Q: The target is the putative antitermination protein Q from Escherichia coli: MRDIQMVLERWGAWAASGNTGVDYSPIAAGFKGLLPSTAKPRPACSDDDGLIIENCLTRLKKKKPDEYSLLVAHYLLRISKRQIARTRKKSEKAIRIEMQIAEGFIDGCLSMLGVRLEMDDWLPKKVKND

The starting minibinder is: QKSAEDLIDDVKITYNDAKEMMEYLLEEAKKEGNEKEQKKVEEAMDKNYKNFIDALAEIKKKAQ

A: All structures and binding effects here are computed, by scoring modelled interfaces, and none is measured.

Q: What does V11I/I13L do to the starting design?

A: Predicted affinity decreases sharply, so the start remains the baseline. In the binder's first helix, Ile11 settles against target Tyr24 and Ile27, where valine only grazed Val22 and Ile27. Leu13 keeps target Lys61 and Tyr68 but loses Ser69. Such modest shifts do not explain so large a drop.

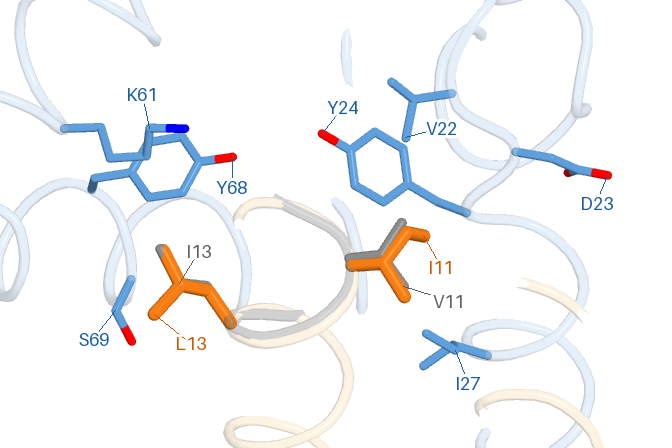
V11I/I13L near target Tyr24, Ile27, Lys61 and Tyr68, with old side chains gray, new ones orange and target residues blue. These views use one predicted model apiece and draw its polar contacts as dashes; the text counts only contacts that most of the models share.

Q: How does D9S/M21I fare?

A: It ranks higher and becomes the baseline. Binder Ser9 trades a salt bridge with target Lys61 for a hydrogen bond. Ile21, further along the same helix, keeps methionine's contacts with target Phe31, Ile79 and Thr87, though not Gln83. A less flexible hydrophobic side chain may suit this largely nonpolar patch, but either edit could be responsible.

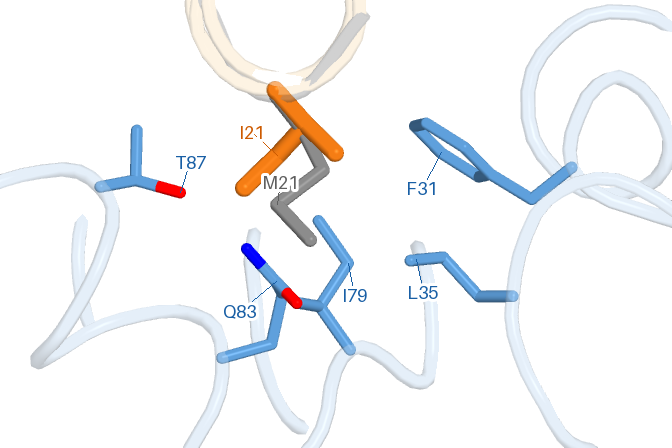
M21I beside target Phe31, Ile79, Gln83 and Thr87.

Q: And M22H?

A: This edit is expected to enhance affinity and is carried forward. Binder Met22 lay against target Phe31 and Leu34. Histidine gives up Leu34, stays on Phe31 and hydrogen-bonds to the backbone of target Gly30. The benefit plausibly comes from a ring that can both pack and make a polar contact.

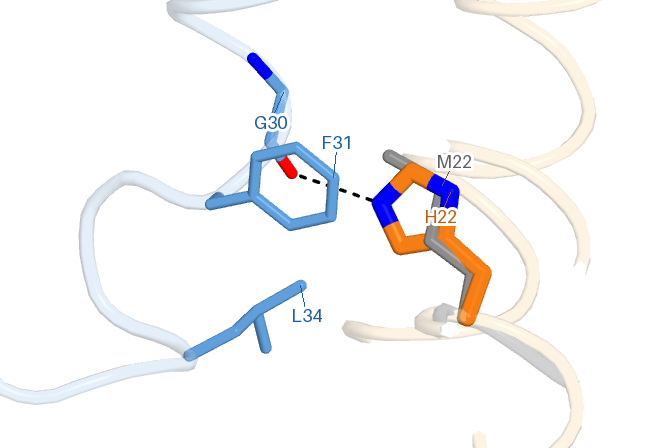
M22H with target Gly30, Phe31 and Leu34.

Q: What happens with A18I/E37K/K40H?

A: The variant is far inferior by the score, and no reliable binding pose emerges. In the baseline, binder Ala18 sits against target Phe31, where isoleucine may not fit. On the second helix, Lys40 contacts target Leu34 and hydrogen-bonds to the Gly33 backbone, while Glu37 only brushes Leu34. Crowding and the loss of lysine's reach are both possible causes.

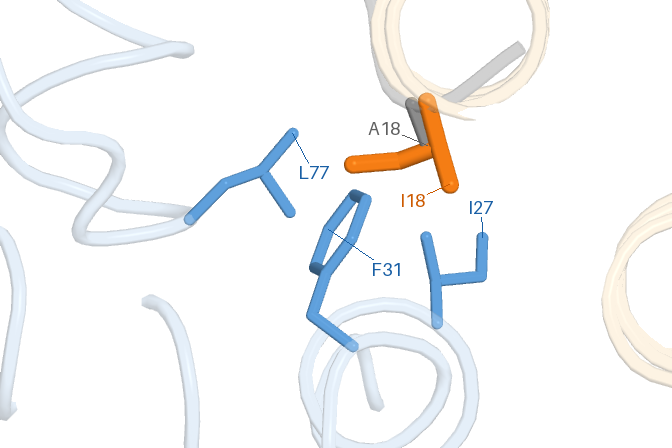
A18I overlaid on the baseline pose, near target Ile27, Phe31 and Leu77.

Q: What about Q1I/E20D/E37L?

A: It ranks much lower, and the binder adopts a different pose. Binder Glu20 had a salt bridge with target Arg88, and Glu37 lightly touched Leu34, while the N-terminal Gln1 had no stable partner. None of the replacements holds a consistent contact, and the contacts do not reveal what moves the binder.

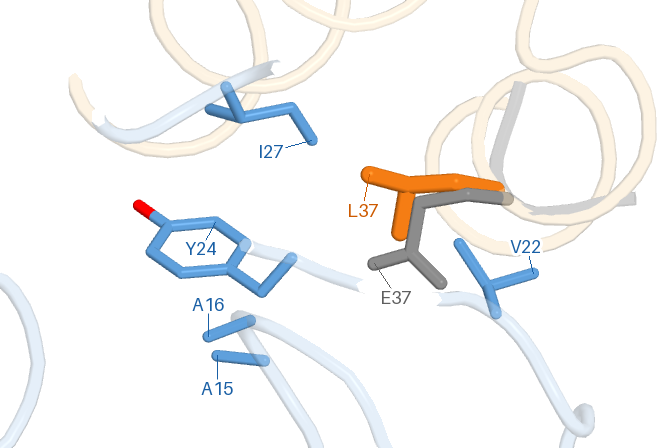
E37L near target Ala15, Ala16, Val22, Tyr24 and Ile27, with the old binder overlaid on the new pose.

Q: How does I13Y/D17F/I21H compare with the baseline?

A: Predicted affinity decreases steeply, and the placement becomes uncertain. These edits run along one face of the first helix. Binder Ile13 rested on target Lys61, Tyr68 and Ser69, Asp17 bonded to Ser69 and Arg88, and Ile21 occupied the patch by Phe31. The rings together may be too bulky, or histidine too polar for that patch.

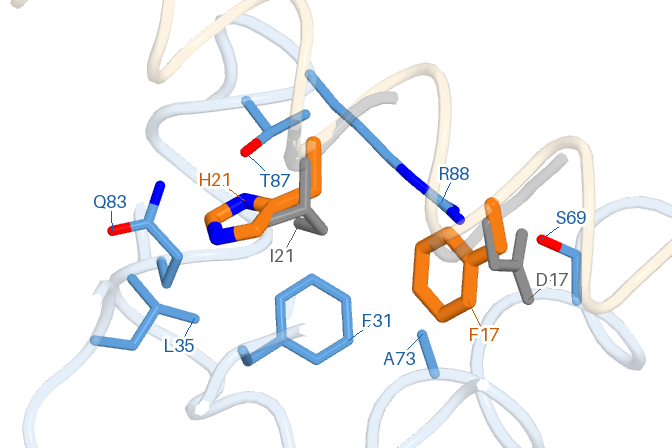
D17F/I21H overlaid on the baseline pose, near target Phe31, Ser69, Thr87 and Arg88.

Q: What does D17V do?

A: It ranks about level, and the baseline stays. Binder Val17 gives up the hydrogen bond to target Ser69 and the salt bridge with Arg88, but still lies against Ser69 and Ala73 and now reaches Leu77. Nonpolar contact may compensate, which suggests that the charge is dispensable here.

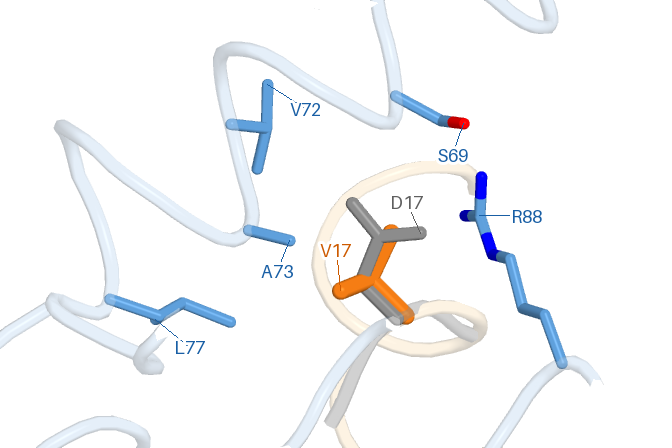
D17V among target Ser69, Ala73, Leu77 and Arg88.

Q: And A18L/H22Q/E37L?

A: The variant is expected to reduce affinity greatly, and its pose cannot be trusted. Binder Ala18 and His22 both met target Phe31, with His22 also bonding to the Gly30 backbone, while Glu37 was peripheral. A larger residue at 18 again accompanies a steep drop, hinting at limited room, though the other edits could contribute.

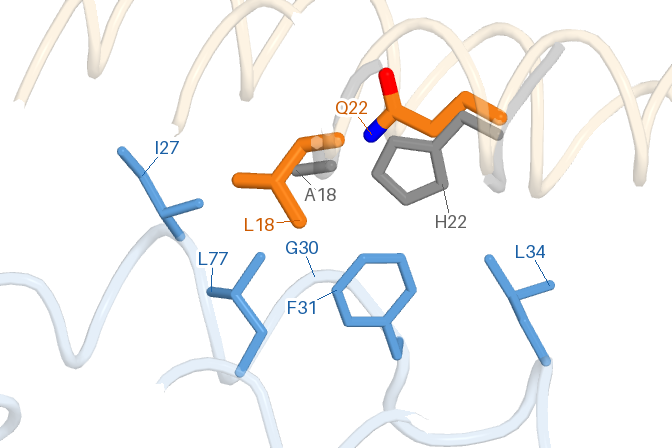
A18L/H22Q overlaid on the baseline pose, near target Gly30, Phe31 and Leu34.

Q: What is the effect of T14I?

A: Predicted affinity is essentially unchanged, so the edit is not kept. Binder Thr14 sits among target Tyr24, Val72 and Leu77. Isoleucine retains Tyr24 and Val72 and picks up Ile27 and Leu76 in place of Leu77. This hydrophobic pocket apparently accepts a larger branched side chain without rewarding it.

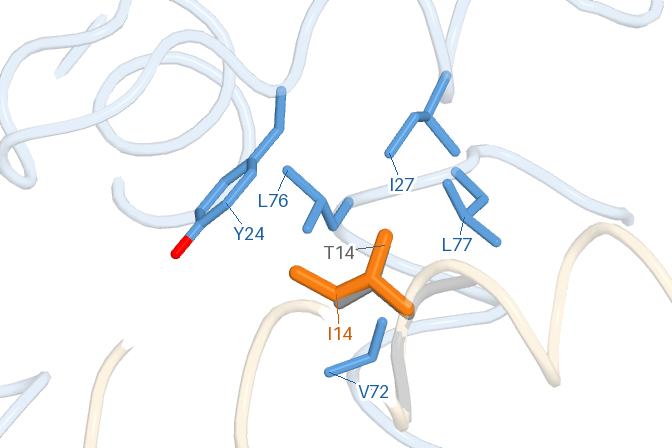
T14I among target Tyr24, Ile27, Val72, Leu76 and Leu77.

Q: How does I21R/A44S do?

A: It ranks far lower, with no dependable pose. Binder Ile21 was nestled among target Phe31, Ile79, Gln83 and Thr87, whereas Ala44 on the second helix only skimmed Gly30 and Leu34. A long, charged side chain in that largely nonpolar site is the likelier problem, although it is not tested alone.

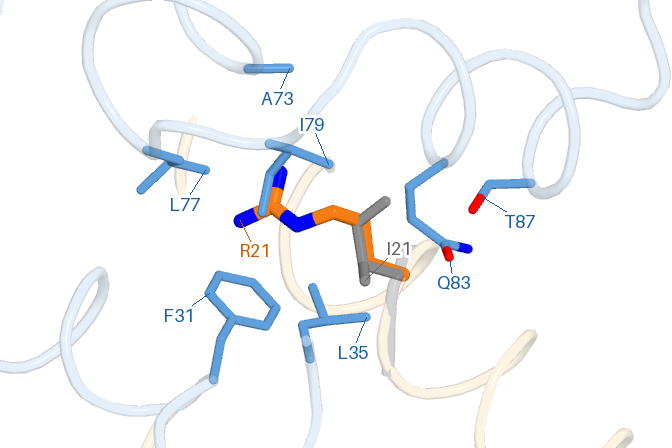
I21R overlaid on the baseline pose, near target Phe31, Ile79, Gln83 and Thr87.

Q: What about T14I/D17N?

A: The pair is markedly inferior by the score, and the binder shifts. Its Ile14 leaves the pocket by target Tyr24, and Asn17 merely brushes target Leu113, without aspartate's bonds to Ser69 and Arg88. Since T14I alone is neutral, asparagine or the combination seems responsible. Lost charge is an insufficient explanation, because valine is tolerated at 17.

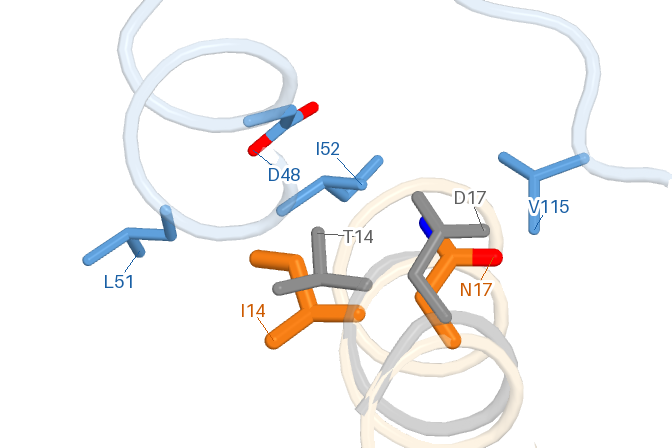
T14I/D17N near target Asp48, Leu51, Ile52 and Val115, with the old binder overlaid on the new pose.

Q: And S9W/D10M/V11N?

A: This is expected to reduce affinity substantially, and no convincing pose is found. Binder Ser9 hydrogen-bonded to target Lys61, Asp10 paired with Lys61 and bonded to Tyr68, and Val11 lay on Val22 and Tyr24. The edits put nonpolar groups where polar bonds were, and an amide against a hydrophobic surface. That mismatch probably outweighs any relief of repulsion between binder Asp10 and target Glu54.

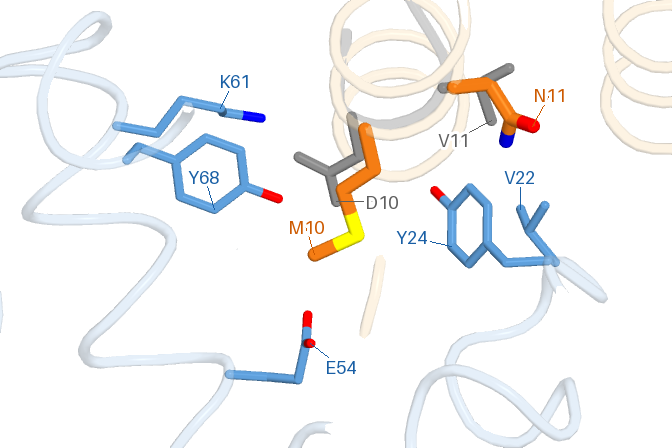
D10M/V11N overlaid on the baseline pose, near target Val22, Tyr24, Glu54, Lys61 and Tyr68.

Q: What does E20D do alone?

A: It ranks about the same, leaving the baseline in place. The shorter binder Asp20 loses the salt bridge to target Arg88 and only grazes Thr87. That bridge seems to add little, and this edit by itself does not account for the drop with Q1I/E20D/E37L.

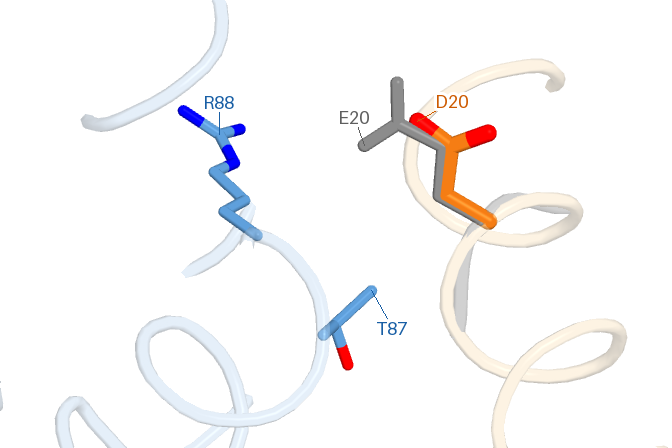
E20D beside target Thr87 and Arg88.

Q: How does I13V/D17Y fare?

A: Predicted affinity hardly moves, and neither edit is retained. Binder Val13 keeps target Tyr68 and Ser69 but loses Lys61. Tyr17 lies against target Ser69, Ala73 and Arg88, replacing polar bonds with packing. A ring can therefore fit at 17, at least beside a smaller residue at 13.

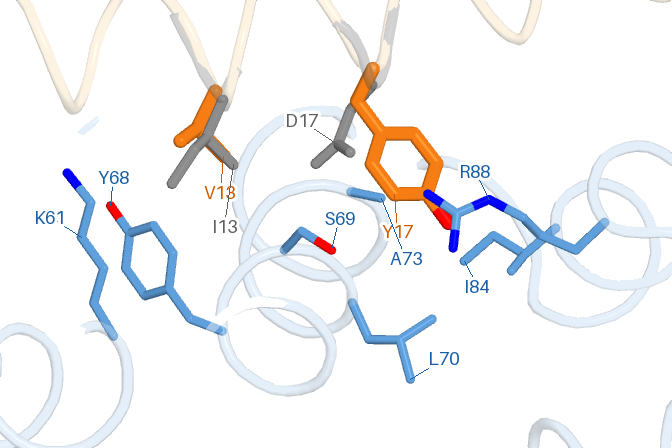
I13V/D17Y near target Lys61, Tyr68, Ser69, Ala73 and Arg88.

Q: What happens with T14V/E37D/N51F?

A: The variant is superior by the score and becomes the baseline. On the second helix, binder Asn51 touched target Pro26 and bonded to its backbone, whereas Phe51 spreads across Val22, Asp23, Tyr24, Pro26 and Ile27. Val14 replaces threonine's hydroxyl with a methyl and adds target Leu76 to its pocket contacts. Asp37, like glutamate, scarcely meets Leu34. Greater hydrophobic burial at 51 and 14 is a reasonable explanation, but their shares cannot be separated.

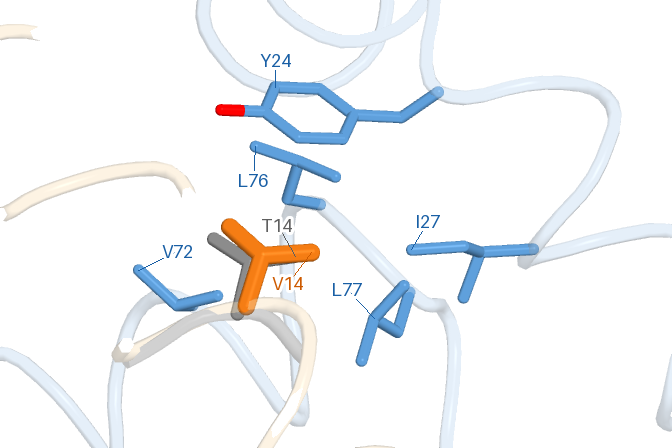
T14V among target Tyr24, Val72, Leu76 and Leu77.

Q: And L7V?

A: Predicted affinity decreases drastically, and the pose is no longer well defined. Binder Leu7, near the start of the first helix, rests on the target loop at Gly21 and Val22. Valine is shorter and less favorable in a helix, so it may miss that loop or unsettle the binder.

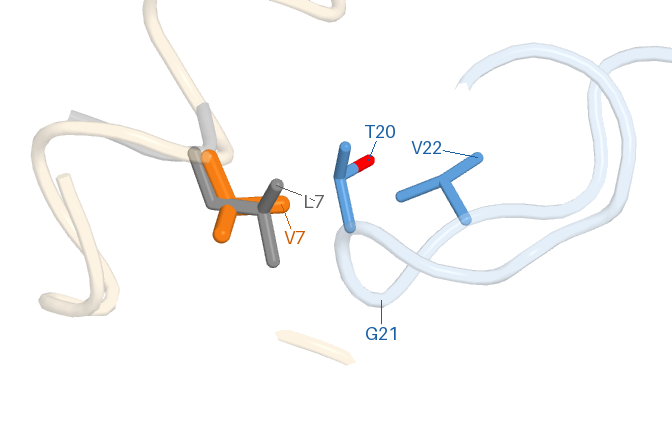
L7V overlaid on the baseline pose, near target Thr20, Gly21 and Val22.

Q: What is the effect of L25I?

A: It is comparable by the score, so leucine stays. Binder Leu25 touches target Leu35, and isoleucine reaches Leu34 as well. Either hydrophobic shape appears adequate against this loop.

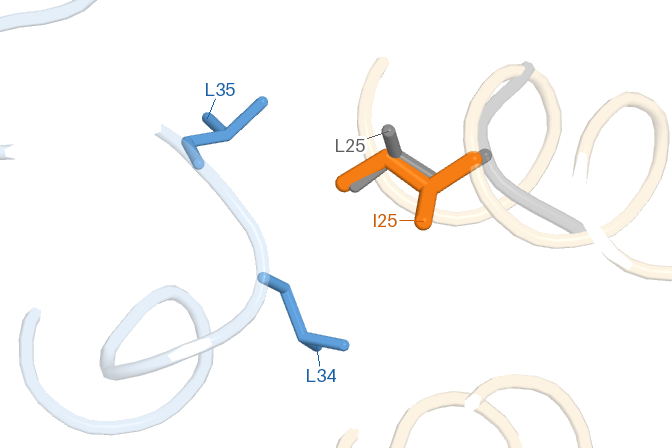
L25I beside target Leu34 and Leu35.

Q: How does I21M/N48A/F51D compare?

A: It ranks lower and is not adopted. Binder Asp51 keeps only target Pro26 from the surface phenylalanine covered, and brings a negative charge toward target Asp23. Ala48 largely loses asparagine's contact with target Ile27, while Met21 keeps isoleucine's partners and adds Gln83. Reduced packing by the second helix probably matters, though no edit is isolated.

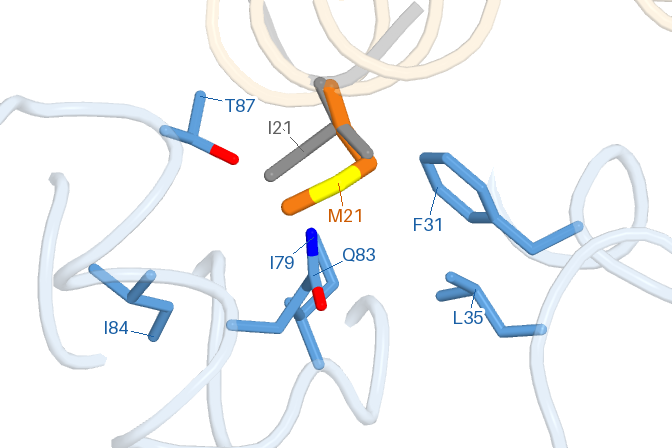
I21M among target Phe31, Ile79, Gln83 and Thr87.

Q: Which design is best overall?

A: The one carrying D9S/T14V/M21I/M22H/E37D/N51F, which ranks far higher than the start and has a confidently predicted interface.

Its sequence is: QKSAEDLISDVKIVYNDAKEIHEYLLEEAKKEGNEKDQKKVEEAMDKNYKFFIDALAEIKKKAQ

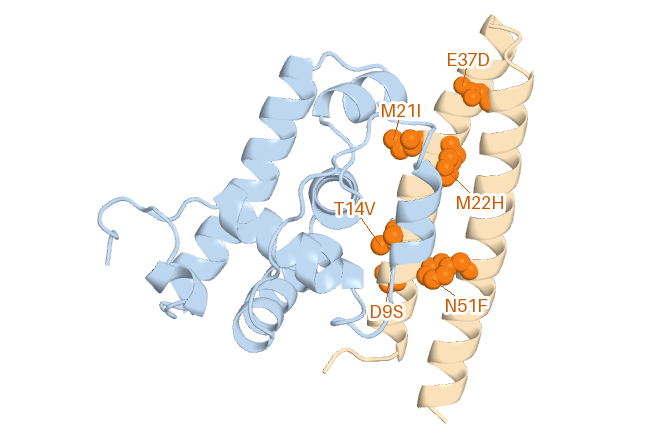
The whole final complex, with the target pale blue, the binder pale orange and side chains that differ from the start as orange spheres.

Q: What does this target want from a binder?

A: The predictions favor a first helix with well-fitted hydrophobic side chains: Leu7 on the target's Gly21–Val22 loop, Val11 on Val22 and Tyr24, Ile13 by Tyr68, a branched residue at 14 near Val72, and Ile21 between Phe31 and Ile79. Beside them, binder Ala18 and His22 meet target Phe31, with histidine also bonding to the Gly30 backbone. Polar Ser9 and Asp10 engage target Lys61. From the second helix, the favored design lays Phe51 across the target surface from Val22 to Ile27.

Binder positions 17, 20 and 25 allow some variation, and salt bridges to target Arg88 appear optional. The clearest thing to avoid is shortening Leu7 to valine. Variants with several edits also argue, less directly, against bulk at 18, polar or charged residues at 21, asparagine at 17, aspartate at 51, and reversing the polar and nonpolar pattern at 9 to 11.